# Editing a minibinder against a Clostridium putative restriction endonuclease domain-containing protein

The target was a putative restriction endonuclease domain-containing protein from Clostridium, or possibly one domain of it. Its binding site combined an exposed strand edge, the neighbouring loops and one face of a helix.

Target sequence: MGVPNTKIYTLDEYNKLRESSEDLYEFIDGEIIKLWSPSTMHQTVALNLGMELKKYFSKGKCKVMLAPYDVFLCKDNKTDVVIPDISVMCDKSGFDDKRYKGVPTLIVEILSSNVSDDTVRKFNLYLKYGVIEYWIIDPKNKTFQIHTYDELNKTYVSHIQEDYSVLNSNFFDNLSIDMNLVFEEI

Starting minibinder, 64 residues: EFEIELEVDDDGRVTLRMRDPDDGPWFKVYIKGKNPEQARRLLRRNMPLFLRLFMSFFRRRRRR

Here is the predicted structure of the unmutated complex.
Amino acid sequence: MGVPNTKIYTLDEYNKLRESSEDLYEFIDGEIIKLWSPSTMHQTVALNLGMELKKYFSKGKCKVMLAPYDVFLCKDNKTDVVIPDISVMCDKSGFDDKRYKGVPTLIVEILSSNVSDDTVRKFNLYLKYGVIEYWIIDPKNKTFQIHTYDELNKTYVSHIQEDYSVLNSNFFDNLSIDMNLVFEEI
Amino acid sequence: EFEIELEVDDDGRVTLRMRDPDDGPWFKVYIKGKNPEQARRLLRRNMPLFLRLFMSFFRRRRRR
Repeated sequence: MGVPNTKIYTLDEYNKLRESSEDLYEFIDGEIIKLWSPSTMHQTVALNLGMELKKYFSKGKCKVMLAPYDVFLCKDNKTDVVIPDISVMCDKSGFDDKRYKGVPTLIVEILSSNVSDDTVRKFNLYLKYGVIEYWIIDPKNKTFQIHTYDELNKTYVSHIQEDYSVLNSNFFDNLSIDMNLVFEEI
Repeated sequence: EFEIELEVDDDGRVTLRMRDPDDGPWFKVYIKGKNPEQARRLLRRNMPLFLRLFMSFFRRRRRR
């Protein structure tokens, strides 16, 4: 049998689930994906990196958000819902009281040892919606990846390096983060 | 048949570029290690992912 077993849901069905549950779920291509509680290591990296990003973005027009926080990605009458570990929104018109409707400029995902990683799915999802920069942080291996939209080739250009170095954004001027500080205490 | 270009320099930098022949756009990956040995280790660890990302990118372009 070659037919997938995954049930496809509507946005309304997803919204009803979120209203009736305290658990966190993403909604991607009609699939409802349960999120699990983060580990101490994940929380530590999220806090450390969030602090560095907040420091950089405190002077400008962009806002930094930490999970849990729903991001409703909308394009061509389709809606996907993600809960990124960290997101940066430079178009503040997408904020309402409880969520962001729009496309963050930067999305950061921090890998967890307890969750099957679907990096390919997220890569293609964020590329499709037009997220300019997508970071993948691997606390276990102390590595990181930066995916930045390349207008010439219509996909991301990827940079990968290990924790001793400075993370440099390819989009935000002078956004440089000492990753030793981010991976401290883990 | 895909074009794959791989360069590893003495500074621990890896440049990987992949494309469908005659398609034009490149899928580019840059890896930075402390030295060439670490850079090659990072490449080996991540190569399965890069191939999946490339194949996903290639498939999407053919559907357009």

In the starting model, the binder's third strand paired with the target's strand, with binder K28, Y30 and K32 making backbone hydrogen bonds along target S158 and I160. The preceding binder loop met target N153, and the binder's helix ran from target E162 across to V120, F123 and N124. Structures and outcomes alike were computed, with no experimental confirmation. Each round edited the best design so far, called the parent.

## Round 1: L53E

The L53E variant was assessed, and the predicted verdict was detrimental. On the binder's helix, L53 rested against target V120 and F123. Glutamate reached the same residues, but probably paid for bringing a charge onto a hydrophobic patch. The starting design remained the parent.

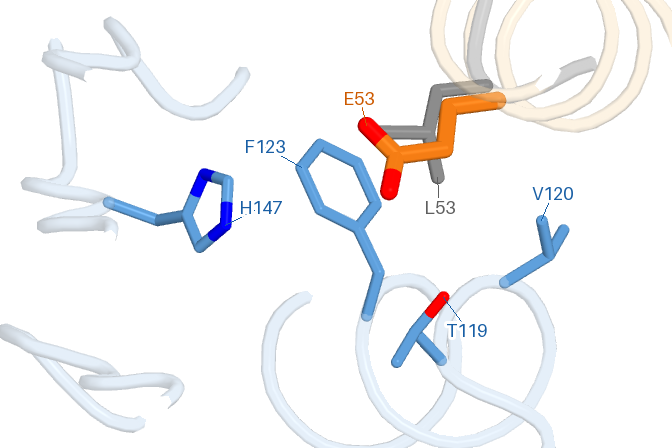
L53E, with the old side chain in gray, the new one in orange, and target T119, V120, F123 and H147 in blue. Throughout, dashed lines are the polar contacts of just the one model drawn; only those that persist from model to model count as bonds in the text.

## Round 2: L42Q

For L42Q, the predicted call was sharply reduced binding. Binder helix residue L42 had lain against target E162, and with glutamine the complex could not be modelled reliably. Although its neighbour was acidic, leucine may have supplied nonpolar packing that an amide could not replace. It was retained.

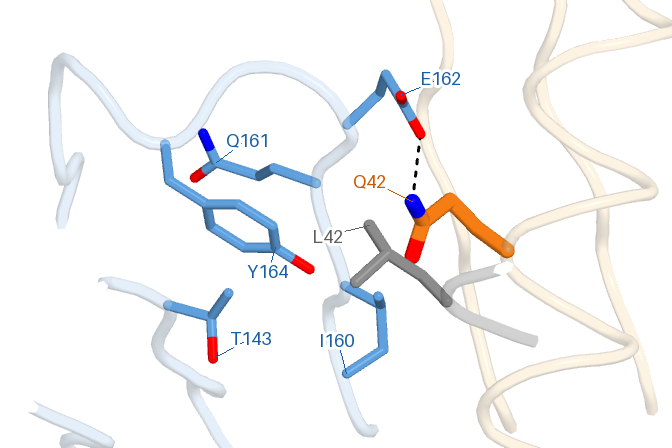
L42Q beside target T143, I160, E162 and Y164.

## Round 3: F27I

Checked in silico, F27I looked like a downgrade. From the binder's third strand, F27 met target F123, whereas isoleucine only grazed target T155. The shorter, branched side chain apparently could not stand in for the contact between aromatic rings, and the edit was dropped.

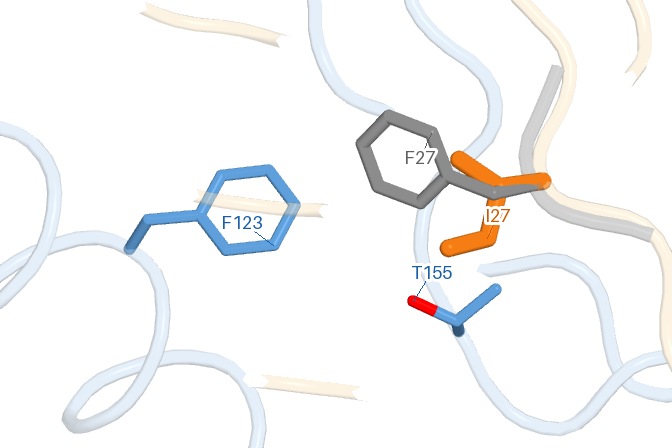
F27I with target F123 and T155.

## Round 4: Q38M

The computed verdict on Q38M was inconsequential. Binder helix residue Q38 only brushed target E162, and methionine settled more fully against it. That extra contact brought no evident gain, so the parent stood.

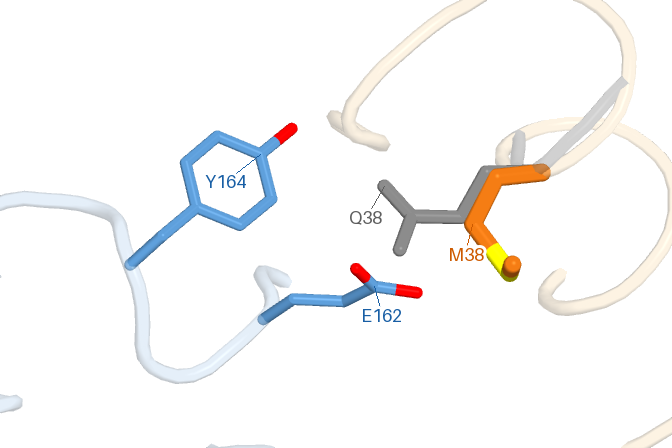
Q38M near target E162 and Y164.

## Round 5: Y30T

Y30T was predicted to reduce binding. Threonine preserved the binder strand's backbone hydrogen bonds to target S158 and I160 and still touched target H159, but lost the contact with target V157. The broad tyrosine ring probably added packing across the paired strands, and it stayed.

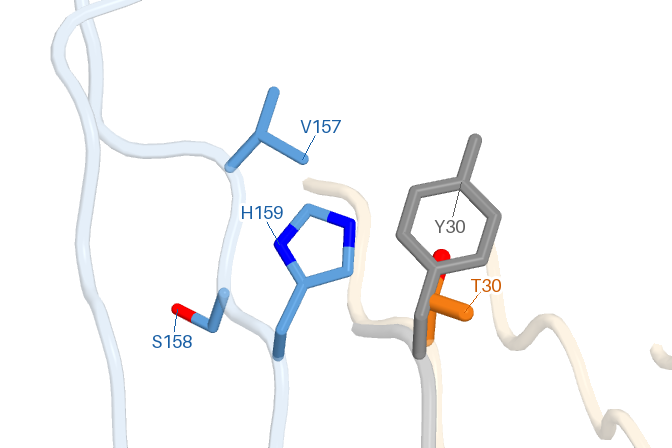
Y30T opposite target V157, S158 and H159.

## Round 6: P25D

In silico, P25D looked like a major downgrade. Proline in the binder's loop had leaned on target N153, while the aspartate variant had no dependable placement on the target. Either lost loop rigidity or the new negative charge could have been responsible. The edit was discarded.

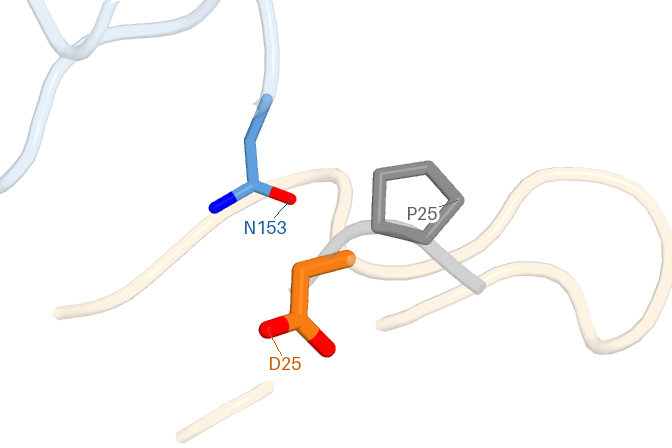
P25D beside target N153.

## Round 7: F57Q

F57Q was assessed, and the predicted verdict was beneficial. On the binder's helix, F57 had rested on target T155. Glutamine hydrogen-bonded to that threonine and also contacted target F123, suggesting that an amide suited this boundary between polar and hydrophobic surface. The F57Q variant became the parent.

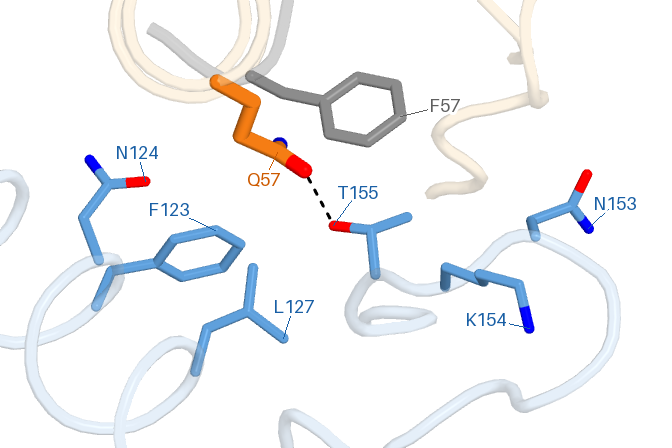
F57Q among target F123, N124, L127 and T155.

## Round 8: N46F

For N46F, the predicted call was enhanced binding. Asparagine on the binder's helix had scarcely reached target Q145, whereas phenylalanine covered target T143, Q145 and I160. The ring probably filled spare room over the target's sheet. Elsewhere, binder Q38 gained a hydrogen bond to target E162. The parent now carried F57Q+N46F.

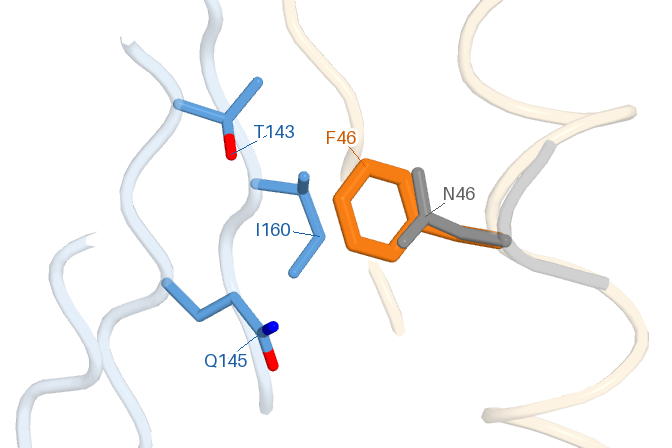
N46F with target T143, Q145 and I160.

## Round 9: K32R

Checked in silico, K32R looked like a wash. At this binder strand position, both residues made a backbone hydrogen bond with target I160 and lay against target Q161. One long, positive side chain seemed as good as the other, and lysine stayed.

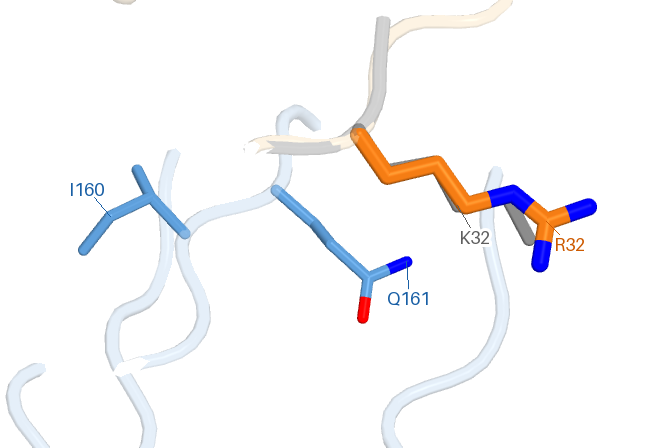
K32R alongside target I160 and Q161.

## Round 10: F50D

The computed verdict on F50D was severely detrimental. Binder helix residue F50 had sat on target I160, and aspartate left the binding arrangement uncertain. A short, charged side chain probably removed hydrophobic packing while being costly to bury. The parent was unchanged.

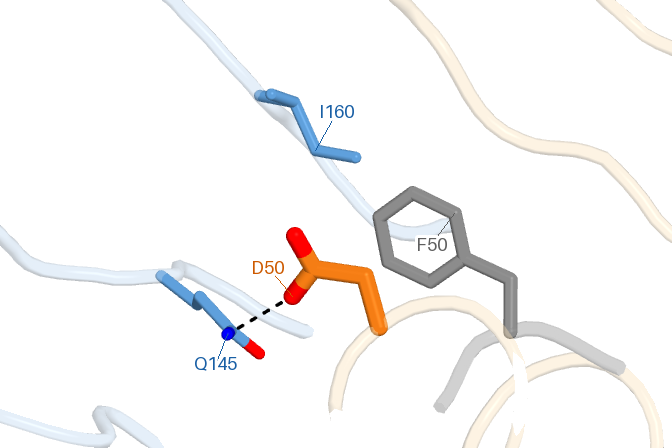
F50D near target Q145 and I160.

## Round 11: R60W

R60W was predicted to leave binding about the same. Near the end of the binder's helix, R60 only skimmed target N124, and tryptophan found no consistent partner on the target. The position appeared peripheral, and the edit was not kept.

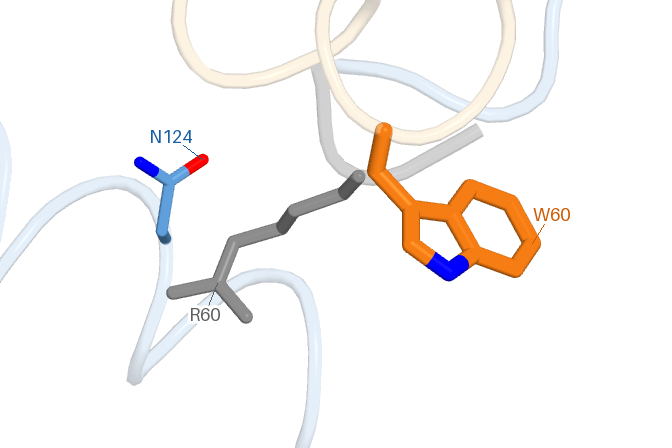
R60W with target N124.

## Round 12: P25N

In silico, P25N looked neutral. Asparagine kept the binder loop's contact with target N153, and binder F27 picked up a contact with target T155. Because asparagine resembles aspartate in shape, this pointed to charge, more than the loss of proline, as the trouble with P25D. The parent kept proline.

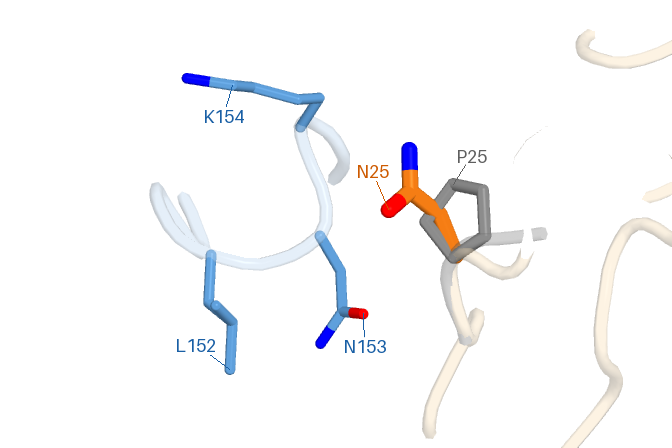
P25N beside target L152, N153 and K154.

## Round 13: K32P

K32P was assessed, and the predicted verdict was strongly detrimental. Proline touched target I160, Q161 and E162, but the backbone hydrogen bond to I160 disappeared, as did binder I31's packing against that residue. Proline has no backbone NH to donate and probably disrupted this end of the strand pairing. The edit was rejected.

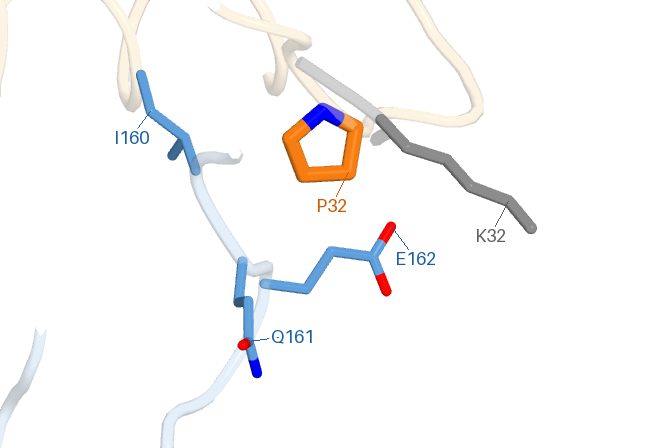
K32P with target I160, Q161 and E162, the old binder superimposed on the new pose.

## Round 14: P25K

For P25K, the predicted call was essentially unchanged binding. Lysine in the binder's loop maintained contact with target N153 and also reached target K154. Tolerance of both neutral and positive replacements further implicated aspartate's negative charge, though the contacts did not reveal why. Proline again stayed.

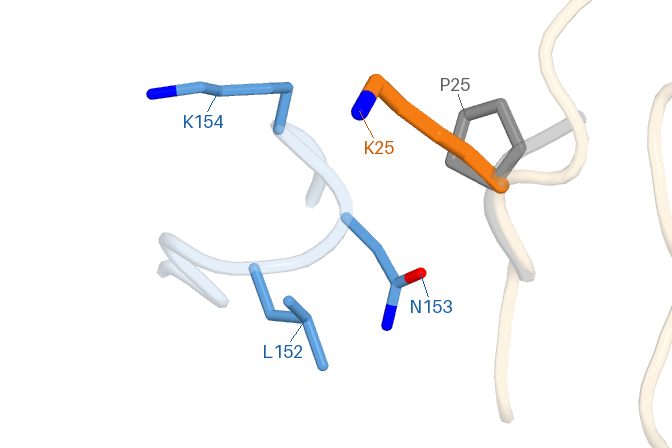
P25K near target L152, N153 and K154.

## Round 15: F50W

Checked in silico, F50W looked like a step down. Tryptophan on the binder's helix still met target I160, as phenylalanine had, so aromatic contact alone was apparently insufficient. The larger ring may have fitted less comfortably, and the parent retained F50.

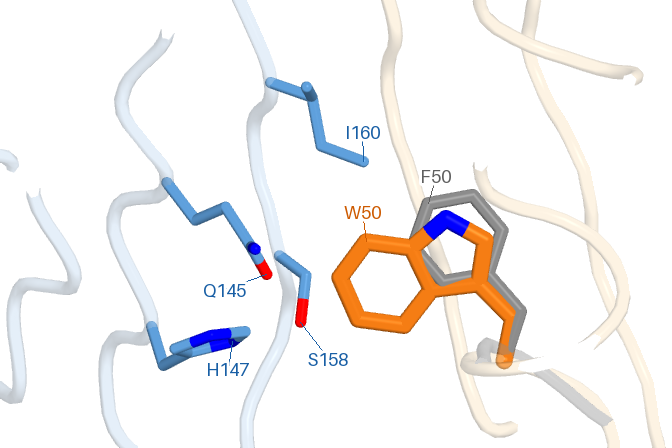
F50W among target Q145, H147, S158 and I160.

## Round 16: V29I

The computed verdict on V29I was inconsequential. Valine and isoleucine both suit a strand, and either one in the binder lay against target S158. The extra carbon found no new partner, and the edit was not carried forward.

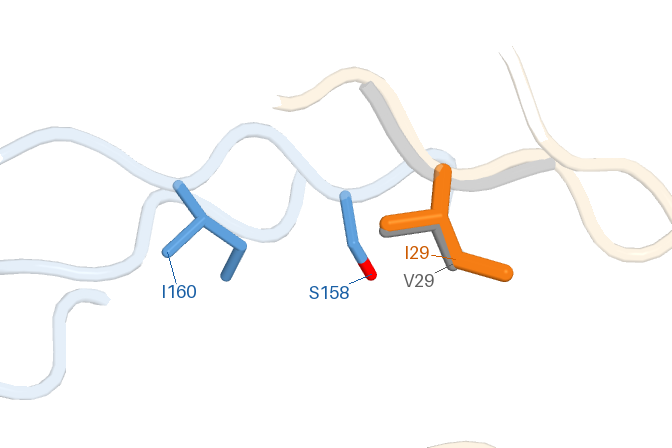
V29I opposite target S158 and I160.

## Round 17: I31Y

I31Y was predicted to reduce binding greatly. Both residues contacted target I160 from the binder's third strand, so the contacts did not explain the drop. A bulky ring with a hydroxyl may have been hard to accommodate there. Isoleucine was kept.

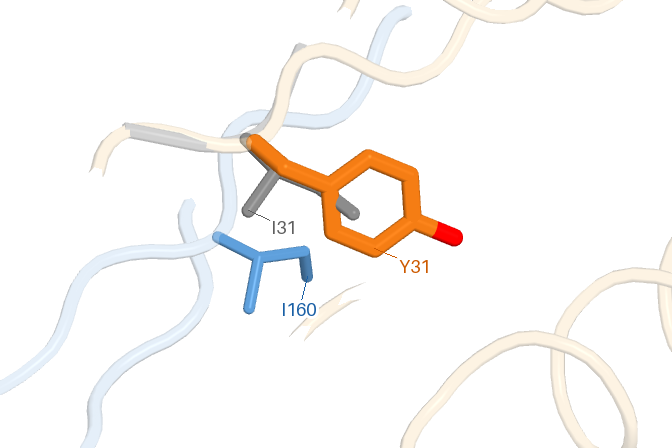
I31Y beside target I160.

## Round 18: Q38A

In silico, Q38A looked like a wash. By now, binder Q38 hydrogen-bonded to target E162 and D163. Alanine made no lasting target contact, and binder K32 also lost its packing against target Q161. Those hydrogen bonds apparently added little, perhaps because water could replace them. The parent stood.

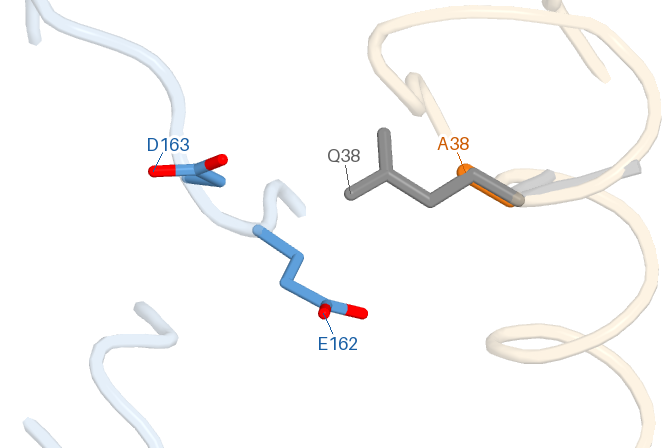
Q38A with target E162 and D163.

## The final design and what this target wants

The best design was F57Q+N46F, with a confidently modelled interface and far better predicted binding than the start.

Final sequence: EFEIELEVDDDGRVTLRMRDPDDGPWFKVYIKGKNPEQARRLLRRFMPLFLRLFMSQFRRRRRR

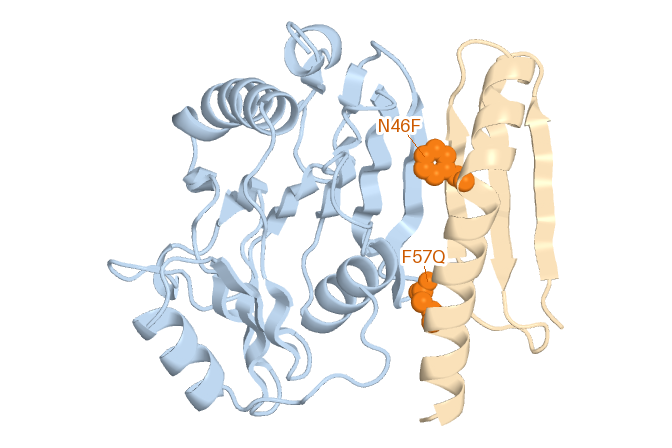
The whole final complex, with the target in pale blue, the binder in pale orange, and the edited side chains F46 and Q57 as orange spheres.

The predictions favored a binder strand paired along target S158 and I160, with a backbone NH available at binder position 32, where lysine or arginine served. On that strand they preferred aromatic rings at 27, against target F123, and at 30, across target V157 and H159. Isoleucine suited binder position 31, and valine or isoleucine suited 29.

On the binder's helix, they favored phenylalanine at 46 and 50 around target I160, leucine at 42 against target E162, and leucine at 53 on target V120 and F123. Binder position 57 did better with a glutamine that hydrogen-bonded to target T155. Binder R41 and R45 formed salt bridges with target E162 in the final model, but their contribution went untested. Binder positions 38 and 60 were indifferent to the edits tried, and 25 accepted proline, asparagine or lysine.

The predictions argued against acidic residues at binder positions 25, 50 and 53, glutamine at 42 and proline at 32. They also disfavored removing the rings at 27 and 30, or adding bulk with tyrosine at 31 or tryptophan at 50.